# Nanobody variants against a Caudoviricetes thioredoxin

The target was a thioredoxin from unclassified Caudoviricetes, possibly one domain of the full protein.

Target sequence: MMKLNDKNFHRALKSQRLVVMFSAAWAGPCNLVRPTYDEASEGLKDKAVFAEFDVDDNPSIPETYGVRALPTFILFEGGVPVTVKAGAIPAEAIKEMVDPPAPTKGKKAKR

Starting nanobody (VHH), numbered sequentially and not by an antibody scheme: QVQLQESGGGLVQPGGSLRLSCAASGTDATLDFMGWYRQAPGKERELVASIMPRGNTFYAESVEGRFTISRDNVKNTLYLQMNSLKPEDTAMYYCRDLLYGSWGQGTQVTVSS

Backbone model:
């Protein structure tokens, strides 16, 4: 799990696909979801880079992306935000962010 | 759930302009996290532009400087202004709600001399 701050965030965006969990140590829902997020990150590391950003380290980056609730998960493709999920979501929702079902094909659409 | 309907596609000459619209409706119809995607024949669907709640916008490199995403929260409508169009911009264009994952039906843009 990559830990992000204002000094490395933009370098991380150079990844083809990056998932960021915006979190804080004081937010209970973040602590509830973190084991699920860590497990999903191991199972999906061939599909995306997974990272965590503590909003207390830098408020400006979360504000740029409209992060209001914690946790908030954002998928970036080529440095551009493409999917957002908020709250302590189940593992299936994390997997769907990275590998969504295609509207005209089955769940295993090509990349 | 959000329902999305695109319009404004068509046939245009290279160098021309089009403005796409995406009308959003439904009980969760906000424009807080929105994007435009496109899919050319035989290619995967790709993000073109996205817009965040505070109005920050993001663009694919292939369209930056030529396309502008915007929204009108009173009309509940997302826009894509496409300028300096090239044949490579020919694709089906879709709007998407990035929070709920909803897709529109698409509108065809064809750039041909």
């Amino acid at each position: 799990m990559m830990k992000l701050n204002d000094k490395n965030f933009h370098r991380a965006l150079k990844s083809q696909r990056l998932v960021v969990m915006f979190s804080a140590a004081w937010a209970g829902p973040c602590n509830l979801v973190r084991p699920t997020y860590d497990e999903a990150s191991e199972g999906l590391k061939d599909k995306a880079v997974f990272a965590e950003f503590d909003v207390d380290d830098n408020p400006s980056i979360p504000e740029t992306y409209g992060v209001r609730a914690l946790p908030t998960f954002i998928l970036f493709e080529g440095g551009v935000p493409v999917t957002v999920k908020a709250g302590a979501i189940p593992a299936e929702a994390i997997k769907e962010m990275v590998d969504p079902p295609a509207p005209t094909k089955g769940k295993k659409a090509k990349r | 759930q959000v329902q999305l309907q695109e319009s404004g596609g068509g046939l245009v000459q290279p160098g021309g302009s089009l403005r796409l619209s995406c009308a959003a409706s439904g009980t969760d119809a906000t424009l807080d996290f929105m994007g435009w995607y496109r899919q050319a024949p035989g290619k995967e669907r790709e993000l073109v532009a996205s817009i965040m709640p505070r109005g920050n916008t993001f663009y694919a490199e292939s369209v930056e400087g030529r396309f502008t995403i915007s929204r009108d929260n009173v009309k509940n409508t997302l826009y894509l202004q496409m300028n300096s169009l090239k044949p490579e911009d020919t694709a089906m264009y879709y709007c998407r709600d990035l929070l709920y994952g909803s897709w529109g039906q698409g509108t065809q843009v064809t750039v041909s001399s």

All structures and effects on binding here are a model's predictions, presumably reasonable, and none was measured.

## 1. L98G and L99Y

With L98G and L99Y in CDR3, the binder was predicted to hold the target less tightly. In the starting design, the first template, L98 had rested against target V82 and made a main-chain hydrogen bond with target V84, while L99 lay against V84. The variant could not be placed reliably. Glycine removes a hydrophobic side chain and loosens the backbone, while tyrosine adds bulk, so either could have disturbed the fit along this target strand. Neither was kept.

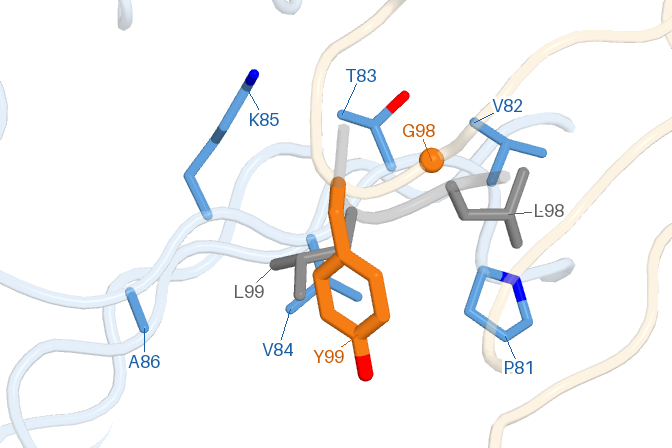
L98G and L99Y beside target residues P81 to A86, with old side chains in gray, new ones in orange and the target's residues in blue. In every panel, a dashed line is a polar contact in that particular model; the discussion ignores those that don't recur across predictions.

## 2. R54N

When R54N was introduced into CDR2, predicted binding improved. Arginine had lain against target E63 and formed a salt bridge with it. Asparagine instead hydrogen-bonded to the backbone of target E63 and T64, at the end of a helix, where a short amide plausibly fitted better than a long, mobile, charged side chain.

The pose also shifted. Binder F33 gained contact with target P81, V82 and T83, while binder P53, N56 and F58 lost their packing against target G66, T64 and V80, respectively. This variant became the template.

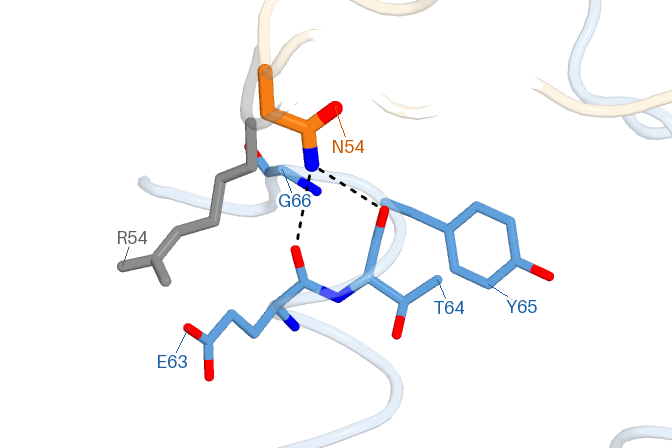
R54N with target E63, T64, Y65 and G66.

## 3. N54L

N54L was evaluated at the same position, and the prediction was strongly unfavorable. The asparagine's hydrogen bonds to the backbone of target E63 and T64 gave way to a model with no dependable binding position. Leucine is close to asparagine in size but cannot hydrogen-bond through its side chain, which suggested that this site needed polarity. N54 stayed.

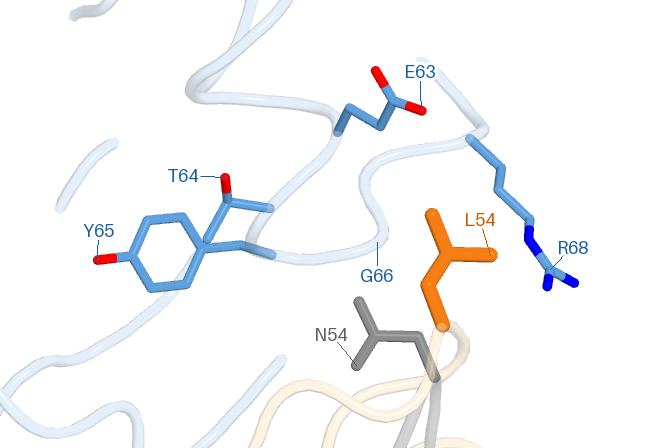
N54L near target residues E63 to G66 and R68.

## 4. L98M

Should L98M be adopted, the model indicated, the target would be held far more weakly. Binder L98 had been in contact with target V82, but with methionine the complex had no well-defined arrangement. Both residues are hydrophobic, so that property alone was evidently not enough. The more flexible methionine may have presented a less definite shape to the strand. The template was unchanged.

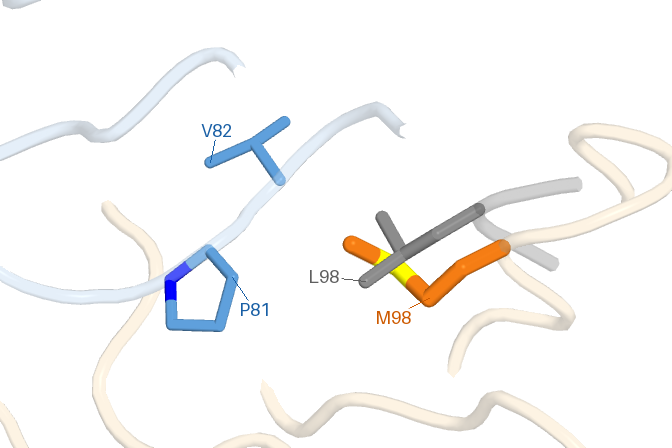
L98M beside target P81 and V82.

## 5. F33Y

With F33Y in CDR1, the binder was expected to bind about as tightly as the template. Phenylalanine had covered target P81 through V84. In a shifted pose, tyrosine retained only the V84 contact and added a hydrogen bond to the backbone of target G66.

Elsewhere, binder Y37 bonded to the backbone of target V82, and binder L98 and L99 engaged target V84, but binder N54 lost its bond to target T64. The gains and losses apparently balanced, and F33 was retained.

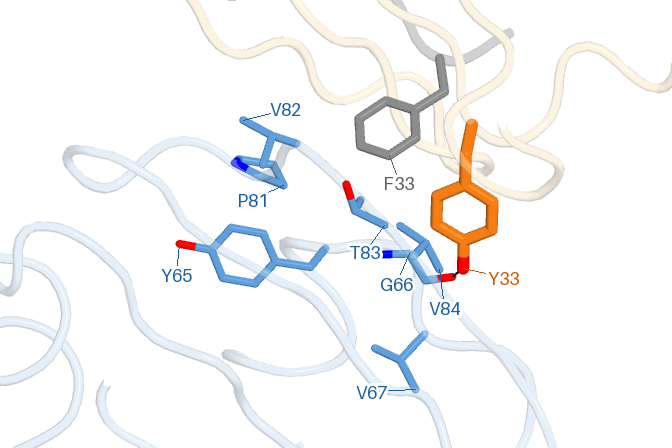
F33Y with target Y65 to V67 and P81 to V84.

## 6. F33L and R96I

When F33L and the CDR3 substitution R96I were introduced together, predicted binding declined sharply. Binder F33 had spanned target P81 to V84, whereas R96 had made no consistent contact. The model found no convincing placement for the variant. Losing the aromatic face was a plausible cause, but isoleucine at 96 could also have altered the shape of CDR3. Both substitutions were dropped.

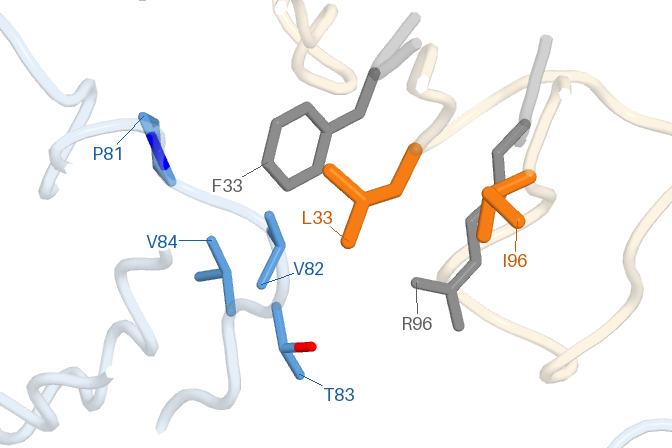
F33L and R96I with target P81, V82, T83 and V84.

## 7. Y59I and L98T

Y59I in CDR2 and L98T in CDR3 were assessed as a pair, and the computed verdict was strongly unfavorable. Binder Y59 had only grazed target V80, and L98 had sat against target V82. How the variant would dock remained unresolved. Threonine is shorter and more polar than leucine and may have covered V82 poorly, although its effect could not be separated from that of Y59I. The template stood.

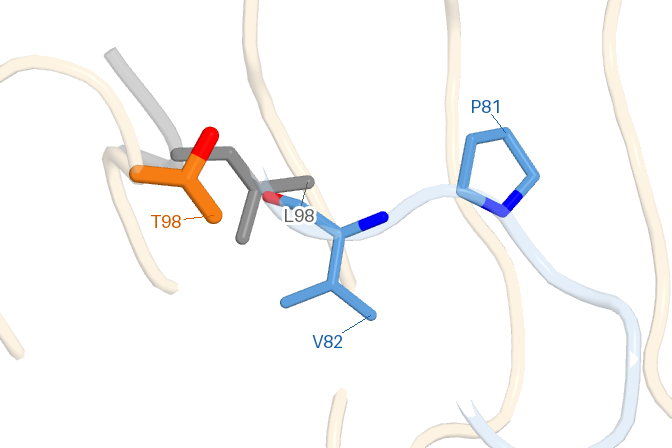
L98T near target P81 and V82, with the variant superimposed on the template's pose.

## 8. F58M

Should F58M be made in CDR2, the prediction ran, the hold on the target would be much weaker. The binder's phenylalanine had lain against target T64, Y65 and P81, bridging helix and strand. Methionine yielded no trustworthy pose. Tyrosine and proline rings pair well with a flat aromatic surface, which a flexible chain probably could not replace. F58 stayed.

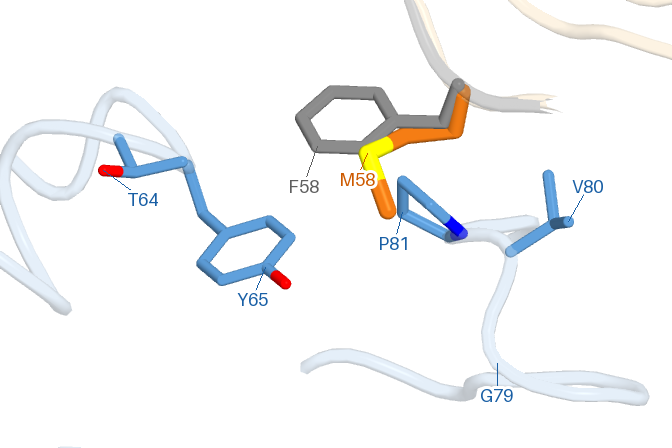
F58M overlaid on the template's pose, near target T64, Y65 and G79 to P81.

## 9. P53S and Y100R

With P53S in CDR2 and Y100R in CDR3, the binder appeared in the model to bind more tightly. P53 had made no lasting contact in the template. Serine hydrogen-bonded to the backbone of target G66, and its own backbone bonded to target R68. Binder position 100 made no consistent contact as either tyrosine or arginine.

The pose moved, giving binder L98 a main-chain bond with target V84 and bringing binder L99 against that residue, while binder F33 left target P81, V82 and T83. Replacing proline frees a backbone NH, and serine adds a small hydroxyl group, both suited to an exposed target loop. Still, neither substitution was tested alone, so neither could be credited. Both entered the template.

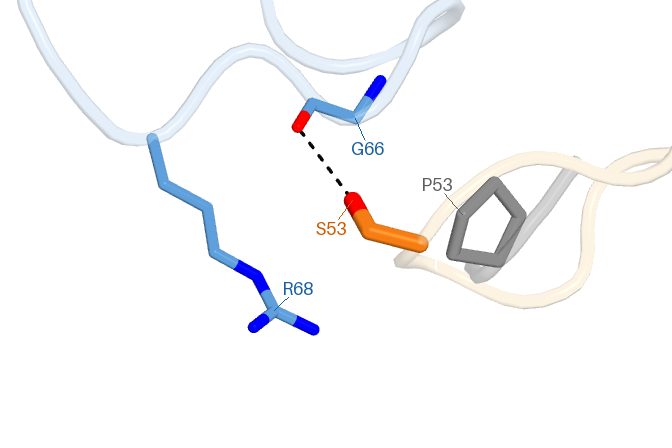
P53S beside target G66 and R68.

## 10. L98Y

When L98Y was introduced into this template, modelled binding strengthened. Leucine had touched target V82 and shared a main-chain bond with V84. Tyrosine lay along target V82, T83 and V84 and hydrogen-bonded to the backbone of V82, while its own backbone bonded to target K85.

Binder S53 also settled against target G66, and framework residues R45 and Y94 reached target P100 and P103, respectively. A broad, rigid ring with a polar tip probably suited a strand offering both valine side chains and free backbone groups, in a way that leucine, methionine and the smaller residues could not. Y98 was carried forward.

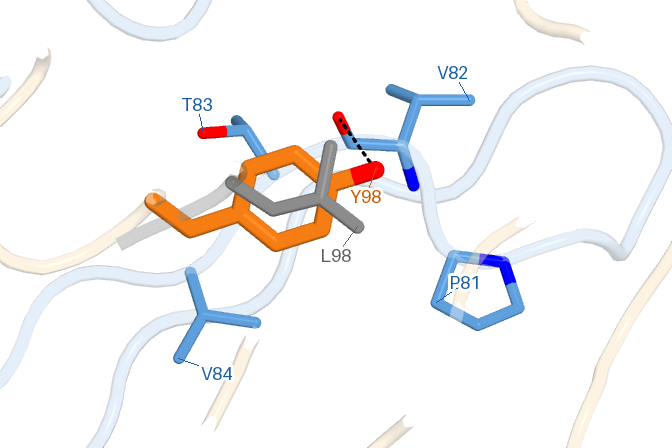
L98Y along target P81, V82, T83 and V84.

## 11. Y59M

Y59M was evaluated alone, and its predicted effect on binding was neutral. Tyrosine and methionine each just brushed target V80, consistent with a position at the rim of the interface. Binder R45 and Y94 lost their contacts with target P100 and P103 at no evident cost, suggesting that these were secondary. The template kept Y59.

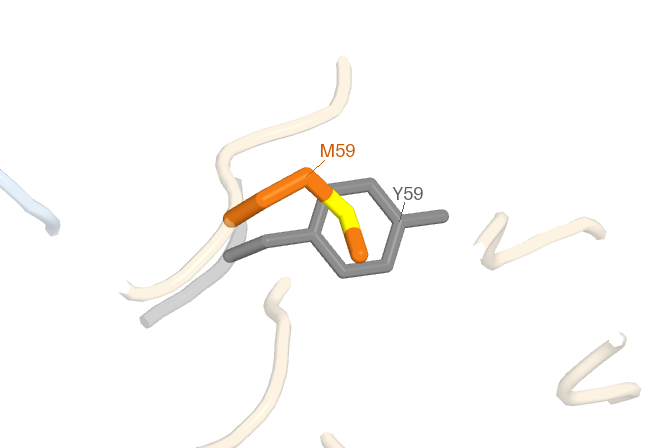
Y59M, with no target residue close enough to be drawn.

## 12. F33N

Should F33N be adopted, the target was expected to be bound far more weakly. Binder F33 had touched both target G66 and V84, whereas asparagine reached only V84. Binder Y37 lost its bond to the backbone of target V82, and R45 parted from target P100 and P103, although F58 gained contact with target V80. The small amide probably could not fill the space between loop and strand as phenylalanine or tyrosine had. It was not kept.

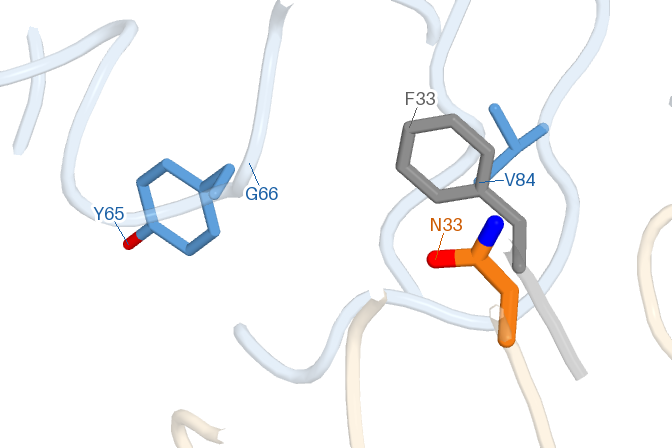
F33N with target Y65, G66 and V84.

## 13. M52F and Y98L

With M52F in CDR2 and the reversion Y98L, the binder was computed to bind much less tightly. F52 kept methionine's contacts with target Y65 and P81 and added V84. L98 returned to touching target V82 and bonding to the main chain of V84, giving up tyrosine's wider coverage and its bonds to V82 and K85.

Binder R45 also left target P100, and S53 no longer rested on target G66. Binder R96 moved away from the like-charged target K85, but this possible relief did not compensate. The earlier gain from L98Y suggested that its reversal contributed, while the effect of M52F remained unknown. Neither was adopted.

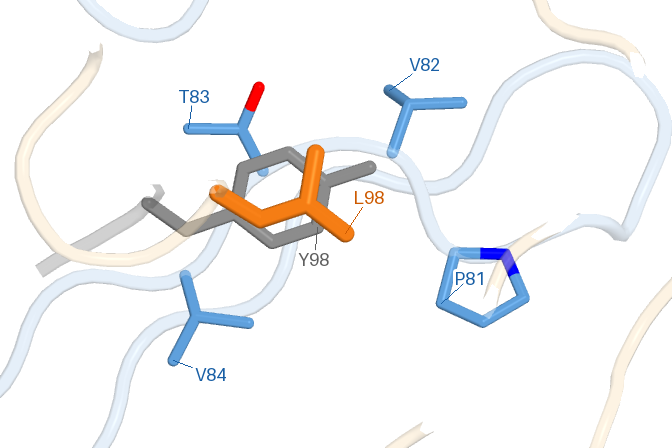
Y98L beside target P81, V82, T83 and V84.

## 14. S53R and Y59L

When S53R and Y59L were introduced into CDR2, predicted binding fell steeply. Binder S53 had nestled against target G66 and R68 and bonded to the G66 backbone, while Y59 had merely skimmed target V80. No reliable complex emerged. Arginine would put bulk and positive charge beside target R68, and position 59 had tolerated methionine, so S53R was the likelier cause, though it was not isolated. The template was unchanged.

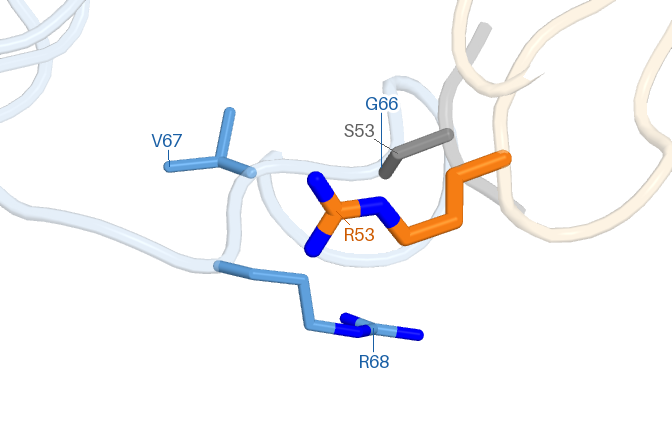
S53R near target G66, V67 and R68.

## 15. F58Q

F58Q was evaluated next, and the model's call was strongly unfavorable. Binder F58 had rested on target Y65 and P81, and with glutamine the binder's position became uncertain. Since both a polar and a hydrophobic flexible chain had now fared badly here, the aromatic ring itself seemed to matter. F58 was retained.

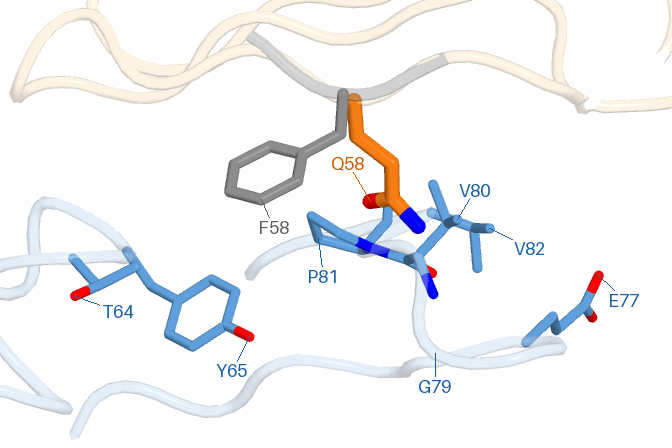
F58Q superimposed on the template's pose, with target residues including T64, Y65, V80, P81 and V82.

## 16. F33W

Should F33W be adopted, the predicted grip on the target would be far weaker. Phenylalanine had fitted between target G66 and V84, but tryptophan gave no credible docking arrangement. Its fused rings may have been too large for a site that accepted tyrosine, so aromatic character alone did not seem sufficient. F33 stayed.

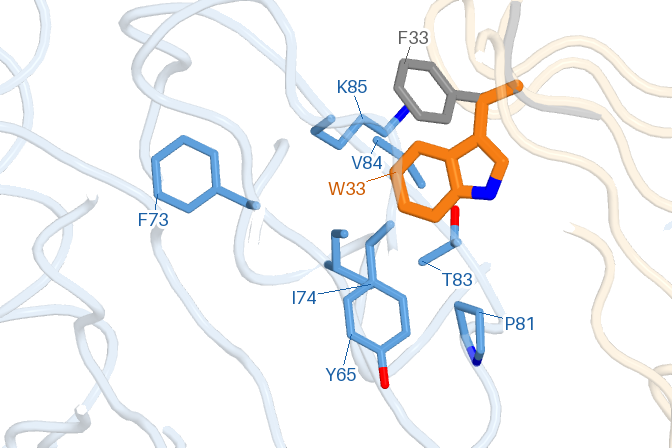
F33W laid over the template's pose, with target residues including Y65, P81, T83, V84 and K85.

## 17. N56S

With N56S in CDR2, the binder appeared to bind much less tightly in the prediction. Both asparagine and serine hydrogen-bonded to the backbone of target T64, so the contacts did not explain the drop. The template kept N56.

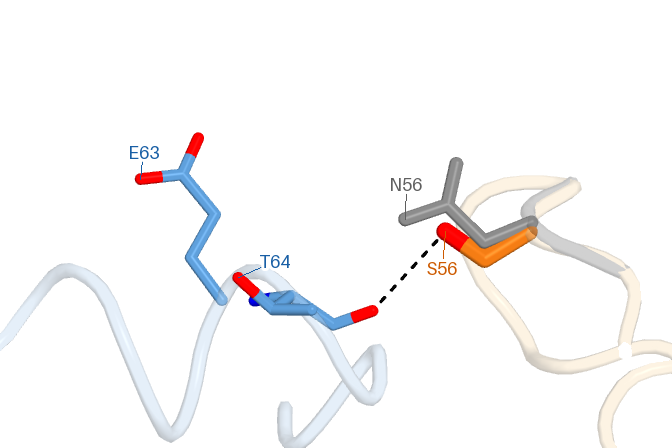
N56S beside target E63 and T64.

## The final design and what the target wants

The best design was variant 10, which carried P53S, R54N, L98Y and Y100R. Its predicted binding was far better than that of the starting nanobody, although the modelled interface was only moderately confident.

Final sequence: QVQLQESGGGLVQPGGSLRLSCAASGTDATLDFMGWYRQAPGKERELVASIMSNGNTFYAESVEGRFTISRDNVKNTLYLQMNSLKPEDTAMYYCRDYLRGSWGQGTQVTVSS

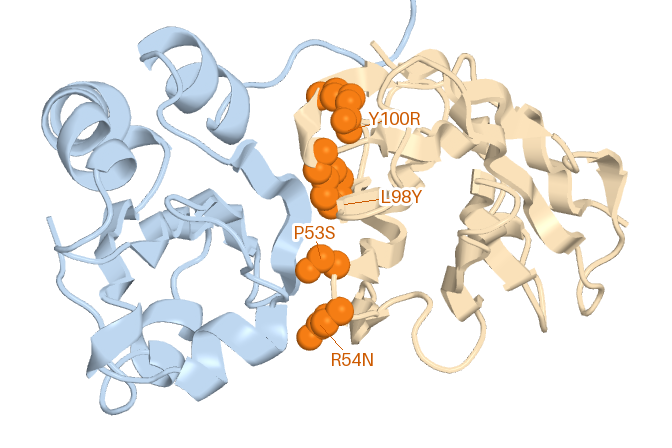
The final complex, with the target in pale blue, the binder in pale orange and side chains that differ from the start as orange spheres.

The predictions favored a binder that covered the target strand from V80 to K85 with hydrophobic side chains while bonding to its backbone. Tyrosine at binder position 98 did both. Position 33 suited phenylalanine or tyrosine, and position 58 favored phenylalanine against target Y65 and P81. Binder Y37, L47, S50, M52 and L99 completed this surface, but none was varied alone.

Along the target's helix end and loop, E63 to R68, the predictions favored short polar residues that bonded to backbone. Asparagine at binder position 54 outperformed an arginine salt bridge, asparagine was preferred to serine at 56, and serine at 53 was favored together with Y100R. Binder position 59 tolerated methionine, and the framework contacts with target P100 and P103 looked secondary.

The predictions argued against flexible chains at binder position 58, methionine at 98, leucine at 54, and either asparagine or tryptophan at 33. Less certainly, because they came in paired substitutions, they also disfavored small residues at 98, leucine at 33 and arginine at 53 beside the target's R68.